User: The target is a helix-turn-helix domain containing protein from an uncultured Caudovirales phage, and the binder is a nanobody.

Target: MLIKVRGVTYPSVKAAAEALEVKTDAIYSALNRGNMDTVGMGKSQPRPVDLDGVVFPSIRSASLALGFGRTYLSKVLSRESAHGLKKVREAVEVYKEKNKCTT

Starting design: QVQLVESGGGLVQAGDSLRLACAASGITFEFRDVGWFRQAPGKEREYIARIYSSGEPDYYADSVKGRYTISRDNAKNTAYLQMNSLKPEDTANYYCAAWRLGIRRPTEKSNAYWGQGTQVTVSS

This is the structural model for those sequences.
């Protein structure tokens, strides 16, 4: 889905969110309202994510670092998917093993 | 509707032990980290312990380290705080809080659910 913000076209919601330094929720909210002009003009920052003691700069970075797609972790948490949580926890344990002394 | 209910408080003597419980309903408990807080009269609320949703303890305040143990039973939707070697300075209202996975530390703005509190009074 192409996203156009203030004359710039992005190839996806993920690409627009990344470039404008906003969460994808801000892109979806703006699409729902029909006004993209102010997207990314605020000062909000991605929040760190702590999964069983492993800290990532953002939910997107956590999802990618754990070997999932950019939105997988966000979807698992928002949907409260038991199957998804099991996969995420397994991935965190693998990540810890590969990165010994991550704290 | 979401409810966190603390229990197990009471009046005890210095050196005694107590076990607090925090029973949750109306939430998917395995998608929540749990913390314990306490507030003595006239003081700010103190963050004293945290357990990840996986069951791994993460944090204890220095004031309670070595004496308190946090645990949880996800099958029973309950978290526990075992308090040993209690001192008069441990007298406080004890609260549990639950917050969504991924938050490093709950704050007033973190959208945590809070229990009503259970009073612990330690006499000398």
């Amino acid at each position: 889905m192409l996203i156009k913000v203030r004359g710039v076209t992005y190839p996806s919601v993920k690409a627009a969110a990344e470039a404008l330094e906003v969460k994808t929720d801000a892109i979806y909210s703006a699409l729902n309202r029909g006004n993209m002009d102010t997207v990314g003009m605020g000062k909000s920052q991605p929040r760190p994510v702590d999964l069983d003691g492993v800290v990532f700069p953002s939910i997107r970075s956590a999802s990618l670092a754990l070997g999932f797609g950019r939105t997988y972790l966000s979807k698992v948490l928002s949907r409260e998917s038991a199957h998804g949580l099991k996969k995420v926890r397994e991935a965190v344990e693998v990540y810890k093993e590969k990165n010994k002394c991550t704290t | 509707q979401v409810q966190l209910v603390e229990s197990g408080g009471g009046l005890v003597q210095a050196g005694d032990s107590l076990r607090l419980a925090c029973a949750a309903s109306g939430i998917t408990f395995e998608f929540r980290d749990v913390g314990w807080f306490r507030q003595a009269p006239g003081k700010e609320r103190e963050y004293i312990a945290r357990i990840y949703s996986s069951g791994e303890p993460d944090y204890y305040a220095d004031s309670v380290k070595g004496r308190y143990t946090i645990s949880r039973d996800n099958a029973k939707n309950t978290a526990y705080l075992q308090m040993n070697s209690l001192k008069p300075e441990d007298t406080a209202n004890y609260y549990c809080a639950a917050w969504r996975l991924g938050i490093r530390r709950p704050t007033e703005k973190s959208n945590a659910y809070w229990g009503q509190g259970t009073q612990v009074t330690v006499s000398s």

How does this design sit on the target?

Reply: All structures and outcomes here are computed predictions, untested by experiment. Numbering runs sequentially along each chain, without an antibody scheme.

In CDR1, F31 rests against target V76, L77, E80, S81 and L85, while T28 and R32 engage target E80, and E30 meets target L85 and R89. In CDR2, Y52 and S54 hydrogen bond to the target's D50 to G53 stretch, and S53 to target R89. In CDR3, L101 touches target L77, G102 pairs backbones with target D50, and R104 lies across target P48, D50 and V55.

User: The first mutant changes E to R at position 56, which has no lasting target contact. Is it predicted to strengthen or weaken binding?

Reply: It is predicted to strengthen it, and becomes the current lead. R56 only grazes target D52 and G53, but a positive charge may suit this acidic stretch better than a negative one. Elsewhere, binder E30 gains a salt bridge to target R89, and binder L101 reaches target L51.

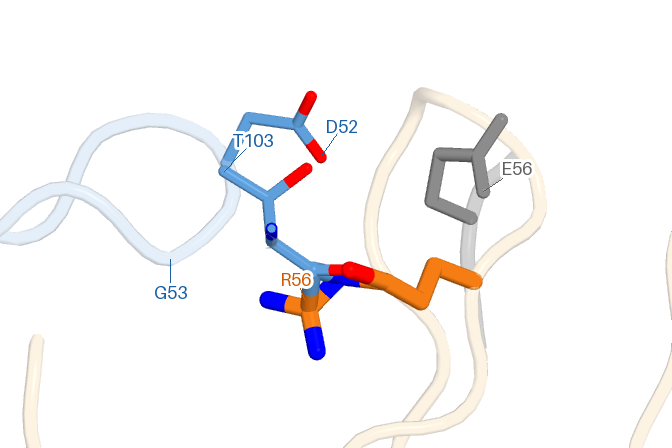
E to R at position 56, with the old side chain gray, the new one orange, and target D52, G53 and T103 blue. Here and below, any dashes link polar atoms that lie close in one sampled model; the discussion ignores those that don't recur across predictions.

User: Take T to I at position 28, F to L at 31, R to N at 50 and R to W at 104. In the lead, T28 touches target L85, F31 meets target L85, K86 and R89, R50 grazes target D50, and R104 covers target D50 and V55. True or false: this strengthens predicted binding.

Reply: False; predicted binding gets much weaker. No reliable pose emerges, and the loss cannot be assigned to any one change.

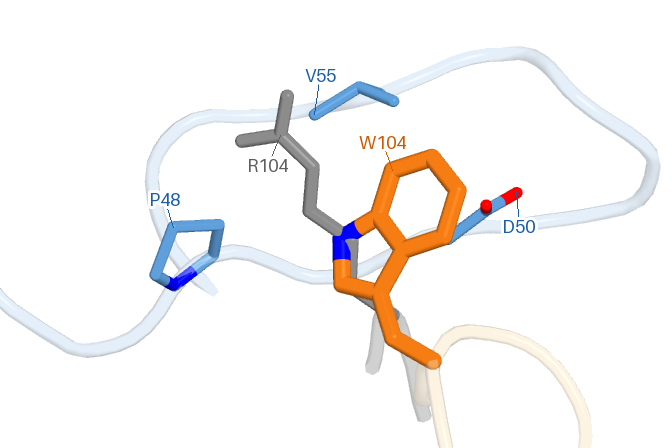
R to W at position 104, overlaid on the earlier pose with target P48, D50 and V55.

User: Next come L to M at position 101 and K to E at 109. L101 touches target L51 and L77, while K109 has no steady partner. Does modelled affinity rise or fall against the current lead?

Reply: Modelled affinity rises, and both changes carry forward. M101 keeps those contacts and adds target L85, while E109 forms a salt bridge with target R47. Either the flexible hydrophobic chain or the charge pairing could be responsible. Binder R100 also settles against target L77, though binder R56 now sits near the like-charged target K96.

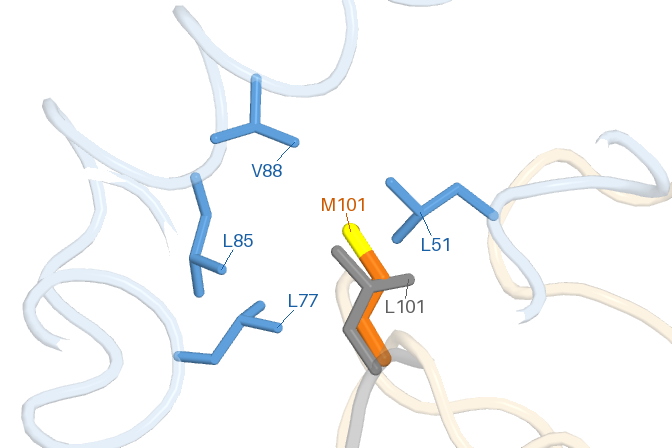
L to M at position 101, with target L51, L77, L85 and V88.

User: F31 now rests on target A82, L85, K86 and R89, and R50 has a salt bridge to target D50. Is F to L at position 31 with R to Y at 50 predicted to strengthen or weaken binding?

Reply: It is predicted to weaken it greatly, leaving no dependable pose. Losing the aromatic ring, the salt bridge or both may be the cause.

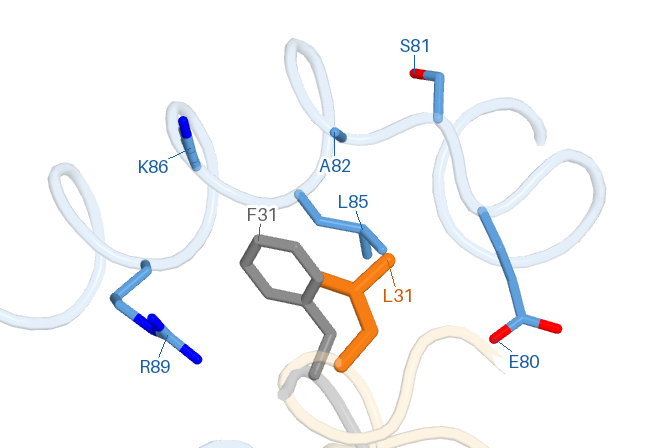
F to L at position 31, overlaid on the earlier pose with target A82, L85, K86 and R89.

User: E30 holds target R89 through a salt bridge and a backbone hydrogen bond. True or false: E to R at position 30 strengthens predicted binding.

Reply: False; predicted binding is far weaker, and the binder cannot be placed with confidence. Arginine here probably repels target R89.

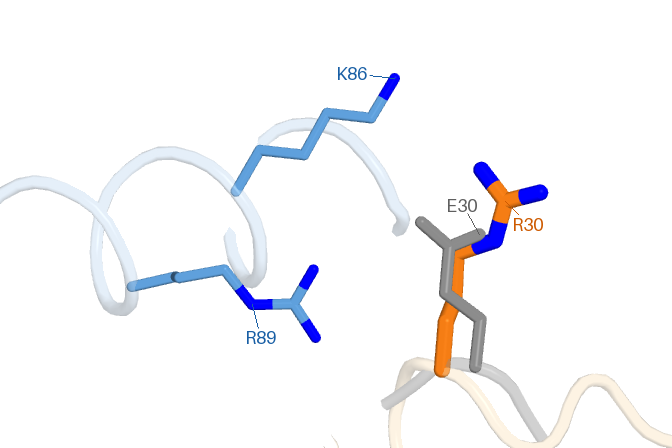
E to R at position 30, overlaid on the earlier pose with target K86 and R89.

User: Consider F to T at position 31, S to D at 54, R to N at 56 and I to V at 103. F31 packs around target L85, S54 hydrogen bonds to target D52, R56 forms a salt bridge with that aspartate, and I103 brushes target D50. Is affinity expected to be gained or lost?

Reply: A large loss is expected, with no trustworthy pose. Removing the ring or placing an acid beside target D52 could each hurt, but their effects are not separated.

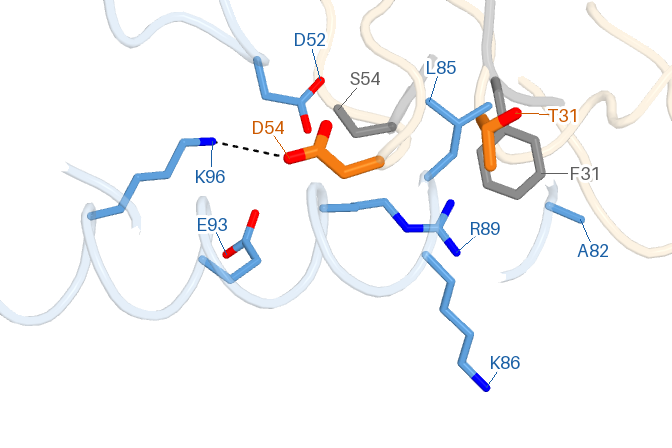
F to T at position 31 and S to D at 54, with target D52, A82, L85, K86 and R89.

User: What about S to R at position 54 with G to S at 102? S54 bonds to target D52, and G102 to the backbone of target D50. Is binding predicted to strengthen or weaken?

Reply: It is predicted to weaken sharply, and the binder adopts a different pose. R54 packs against target D50 and forms a salt bridge, while S102 makes a backbone hydrogen bond to target S44. The original fit may lack room for one or both larger residues.

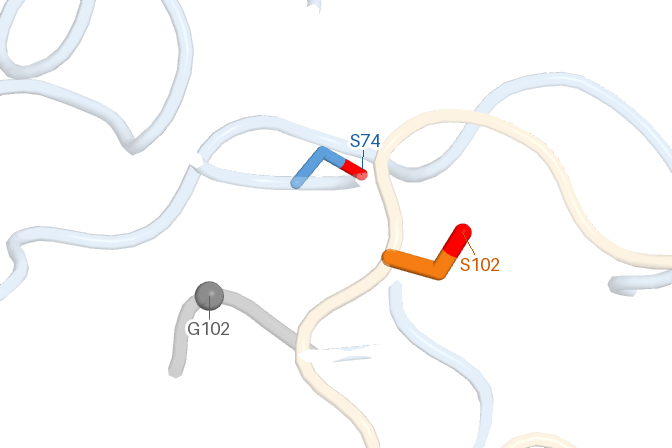
G to S at position 102, with the old binder overlaid on the new pose and target S74 drawn.

User: R32 has a salt bridge to target E80. True or false: R to Y at position 32 strengthens predicted binding.

Reply: True, predicted binding improves, making this the current lead. Y32 only skims target E80, but binder T28 regains its hydrogen bond there. Binder F31 trades target A82 and R89 for V76, and binder E30 loses its salt bridge but packs against target L85. The benefit may come from how CDR1 settles as a whole.

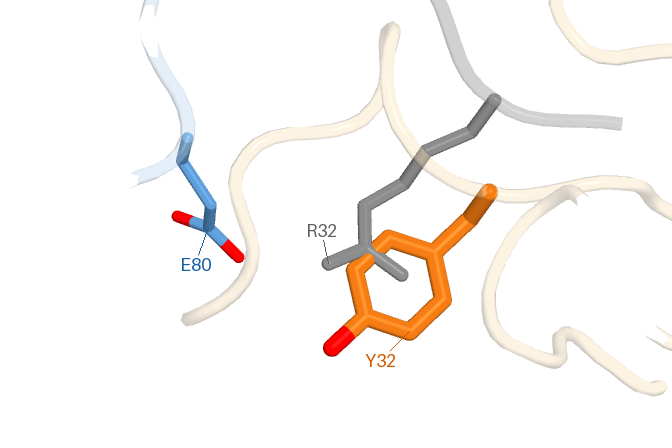
R to Y at position 32, with target E80.

User: Now take F to W at position 31, Y to S at 32, Y to F at 52 and S to K at 53. F31 sits among target V76, L77, E80, S81 and L85, and Y32 skims target E80. Y52 contacts target D50, D52 and G53, and S53 bonds to target R89. Does this mutant gain or lose modelled affinity?

Reply: It loses a great deal of modelled affinity and has no convincing pose. Phenylalanine lacks tyrosine's hydrogen-bonding hydroxyl, and lysine may repel target R89, though any of the four changes could contribute.

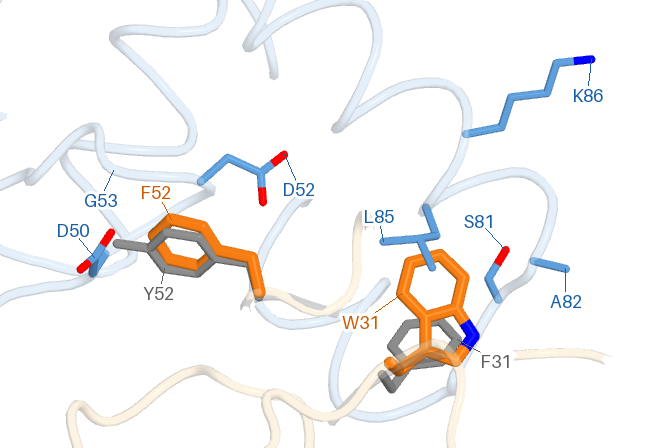
F to W at position 31 and Y to F at 52, overlaid on the earlier pose with target D50, D52, G53, S81 and L85.

User: Neither R105 nor S110 steadily touches the target. Is R to G at position 105 with S to D at 110 predicted to strengthen or weaken binding?

Reply: Neither; predicted binding stays about the same, so the lead stands. Both new residues also lack steady contacts, which probably explains the tolerance, although binder R104 stops packing against target D50.

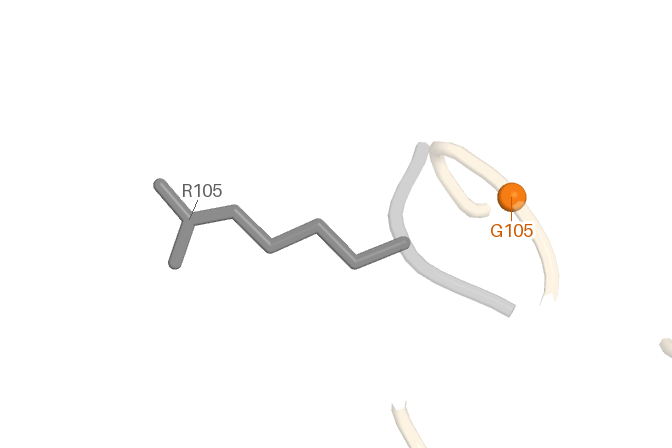
R to G at position 105, with no target residue close enough to draw.

User: R104 lies on target D50 and V55, while N111 has no regular partner. True or false: R to L at position 104 with N to Y at 111 strengthens predicted binding.

Reply: False; predicted binding is essentially unchanged, and neither change is kept. L104 covers target P48, D50 and V55, and Y111 finds no partner. In this setting, leucine seems able to replace the packing of arginine's long chain.

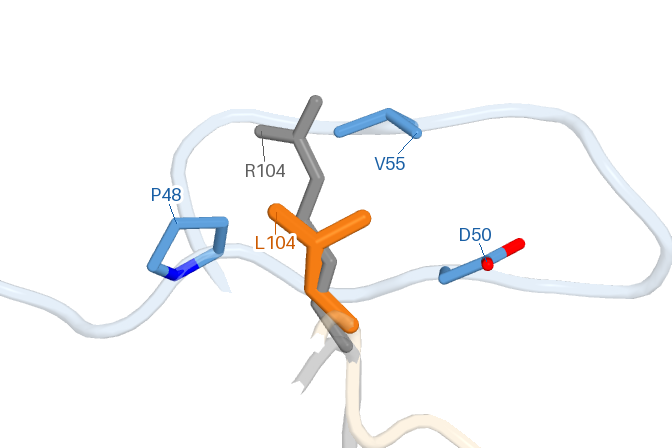
R to L at position 104, with target P48, D50 and V55.

User: Another mutant has W to A at position 99, R to Y at 104, R to G at 105 and S to D at 110. Of these, only R104 steadily contacts the target, at D50 and V55. Is affinity expected to rise or fall?

Reply: It is expected to rise, and all four changes enter the current lead. Y104 spans target P48, D50 and V55, D110 forms a salt bridge with target R47, and binder T28 adds packing against target E80. A99 and G105 make no lasting contact. The changes at 105 and 110 are neutral as a pair in the earlier mutant, which points toward Y104, A99 or the combination. A ring lying against proline and valine is one plausible benefit.

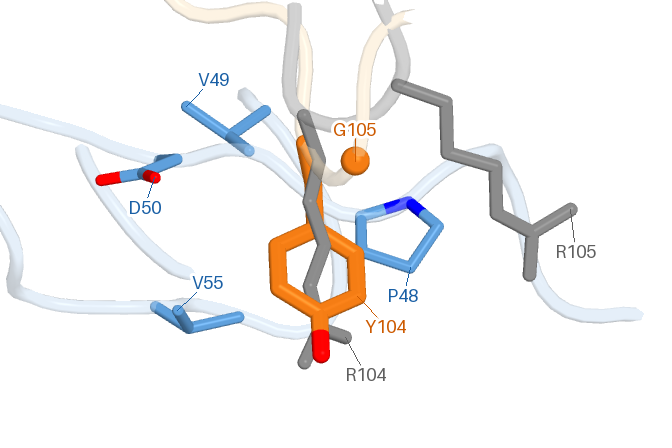
R to Y at position 104 and R to G at 105, with target P48, V49, D50 and V55.

User: Consider T to I at position 28, Y to L at 52, G to K at 102 and Y to R at 104. T28 hydrogen bonds to target E80, Y52 to target D50 and G53, and G102 to the backbone of target D50. Y104 covers target P48, D50 and V55. Is binding predicted to strengthen or weaken?

Reply: It is predicted to weaken greatly, with no reliable placement. Earlier leads accommodate R104, so lost hydrogen bonds or crowding at position 102 seem likelier explanations, though none is isolated.

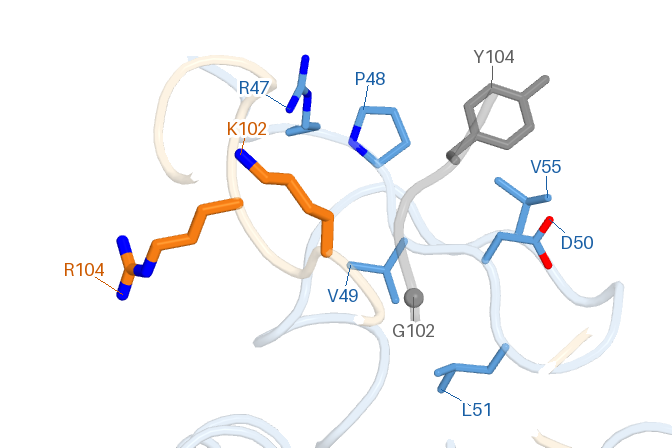
Y to R at position 104 and G to K at 102, overlaid on the earlier pose with target R47 through L51 and V55.

User: R100 now hydrogen bonds to the backbone of target L77 and forms a salt bridge with target E80. True or false: R to V at position 100 strengthens predicted binding.

Reply: False; predicted binding gets far weaker. V100 has no steady hold on the target, presumably because a short, nonpolar side chain can supply neither interaction.

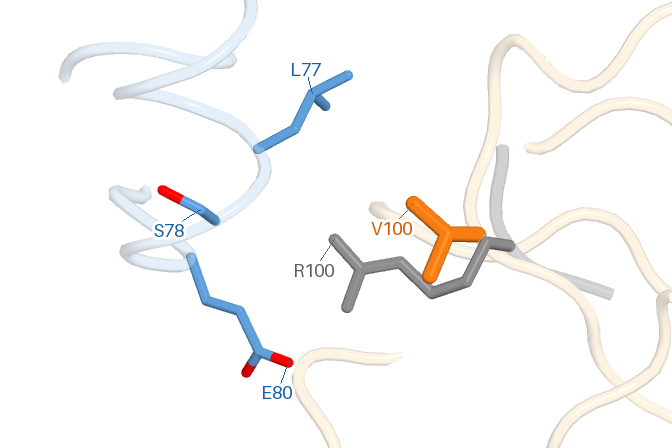
R to V at position 100, with target L77, S78 and E80.

User: I103 brushes target D50, and Y104 covers target P48, D50 and V55. Does I to T at position 103 with Y to S at 104 gain or lose modelled affinity?

Reply: Modelled affinity falls steeply, and the pose shifts. T103 grazes target R47 and I59, and S104 makes a backbone hydrogen bond to target R47. CDR1 gains some polar contacts, but binder Y52 loses its bond to target D50 and its packing on target D52. The smaller side chains may no longer hold CDR3 in place.

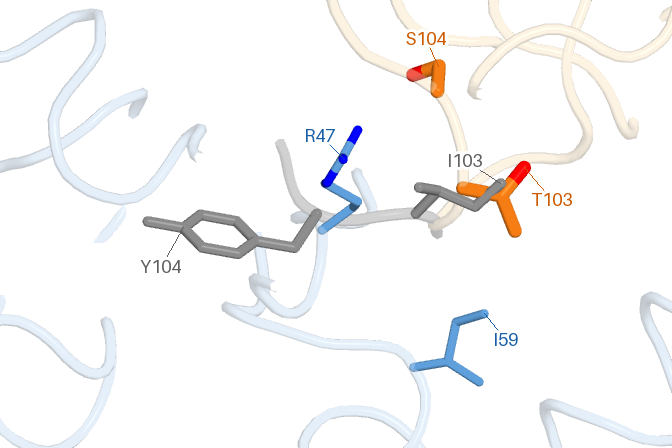
Y to S at position 104 and I to T at 103, with the old binder overlaid on the new pose and target R47 and I59 drawn.

User: Y32 makes only light contact with target E80. Is Y to T at position 32 predicted to strengthen or weaken binding?

Reply: It is predicted to weaken it severely, leaving the pose uncertain. That light contact does not explain the result. Since arginine and tyrosine both support a pose, a large side chain may help shape the loop.

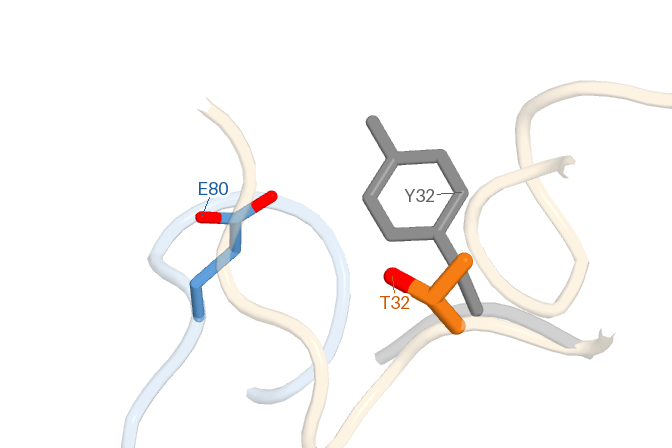
Y to T at position 32, overlaid on the earlier pose with target E80.

User: Y104 rests on target P48, D50 and V55. True or false: Y to L at position 104 strengthens predicted binding.

Reply: False; predicted binding is much weaker, with no dependable pose. Leucine is tolerated here in an earlier mutant that differs at 99, 105, 110 and 111, so the need for tyrosine probably depends on the surrounding loop.

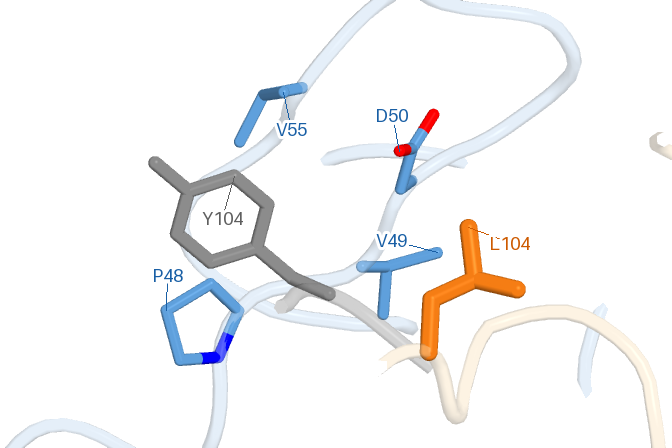
Y to L at position 104, overlaid on the earlier pose with target P48, V49, D50 and V55.

User: Take F to L at position 31, Y to R at 52, R to K at 56 and Y to H at 104. F31 packs around target L77 and L85, and Y52 on target D50, D52 and G53. R56 touches target D52 near target K96, and Y104 covers target P48, D50 and V55. Is affinity expected to be gained or lost?

Reply: A heavy loss is expected, and no credible pose appears. Replacing three aromatic contact residues at once probably costs too much packing, but their shares are unknown.

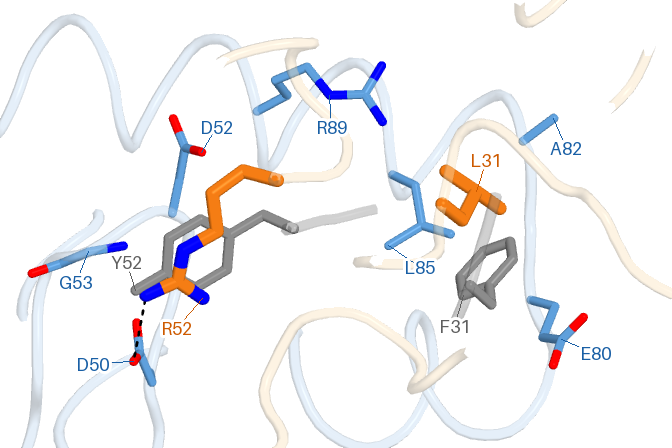
F to L at position 31 and Y to R at 52, with target D50, D52, G53, E80 and L85.

User: Which design comes out best overall?

Reply: The best is the current lead: QVQLVESGGGLVQAGDSLRLACAASGITFEFYDVGWFRQAPGKEREYIARIYSSGRPDYYADSVKGRYTISRDNAKNTAYLQMNSLKPEDTANYYCAAARMGIYGPTEEDNAYWGQGTQVTVSS

It carries R to Y at position 32, E to R at 56, W to A at 99, L to M at 101, R to Y at 104, R to G at 105, K to E at 109 and S to D at 110. It is predicted to bind far better than the start, with a confidently modelled interface.

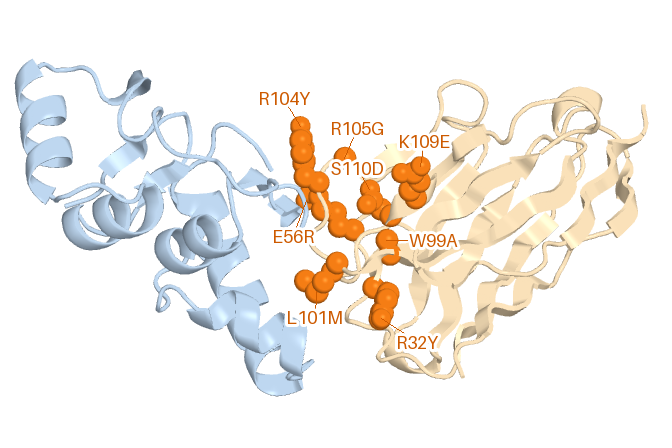
The final complex, with the target pale blue, the binder pale orange, and side chains that differ from the start as orange spheres.

User: What does this target want from a binder?

Reply: The predictions favor hydrophobic side chains, F31 and M101, against target L77 and L85. Beside them, they favor R100 reaching target E80, and glutamate over arginine at position 30 near target R89. Along the target's P48 to V55 stretch, they favor Y52, S54, G102 and Y104, with arginine over glutamate at 56. An acid at 109 or 110 can pair with target R47.

Single changes support the choices at 30, 56, 100 and 104, as well as tyrosine at 32 despite its slight contact. The rest are inferred from contacts and combined changes. The predictions argue against a positive charge facing target R89, small residues at 32 or 100, and leucine at 104 in the final loop. Less certainly, they also argue against enlarging G102 or giving up the rings at 31 and 52.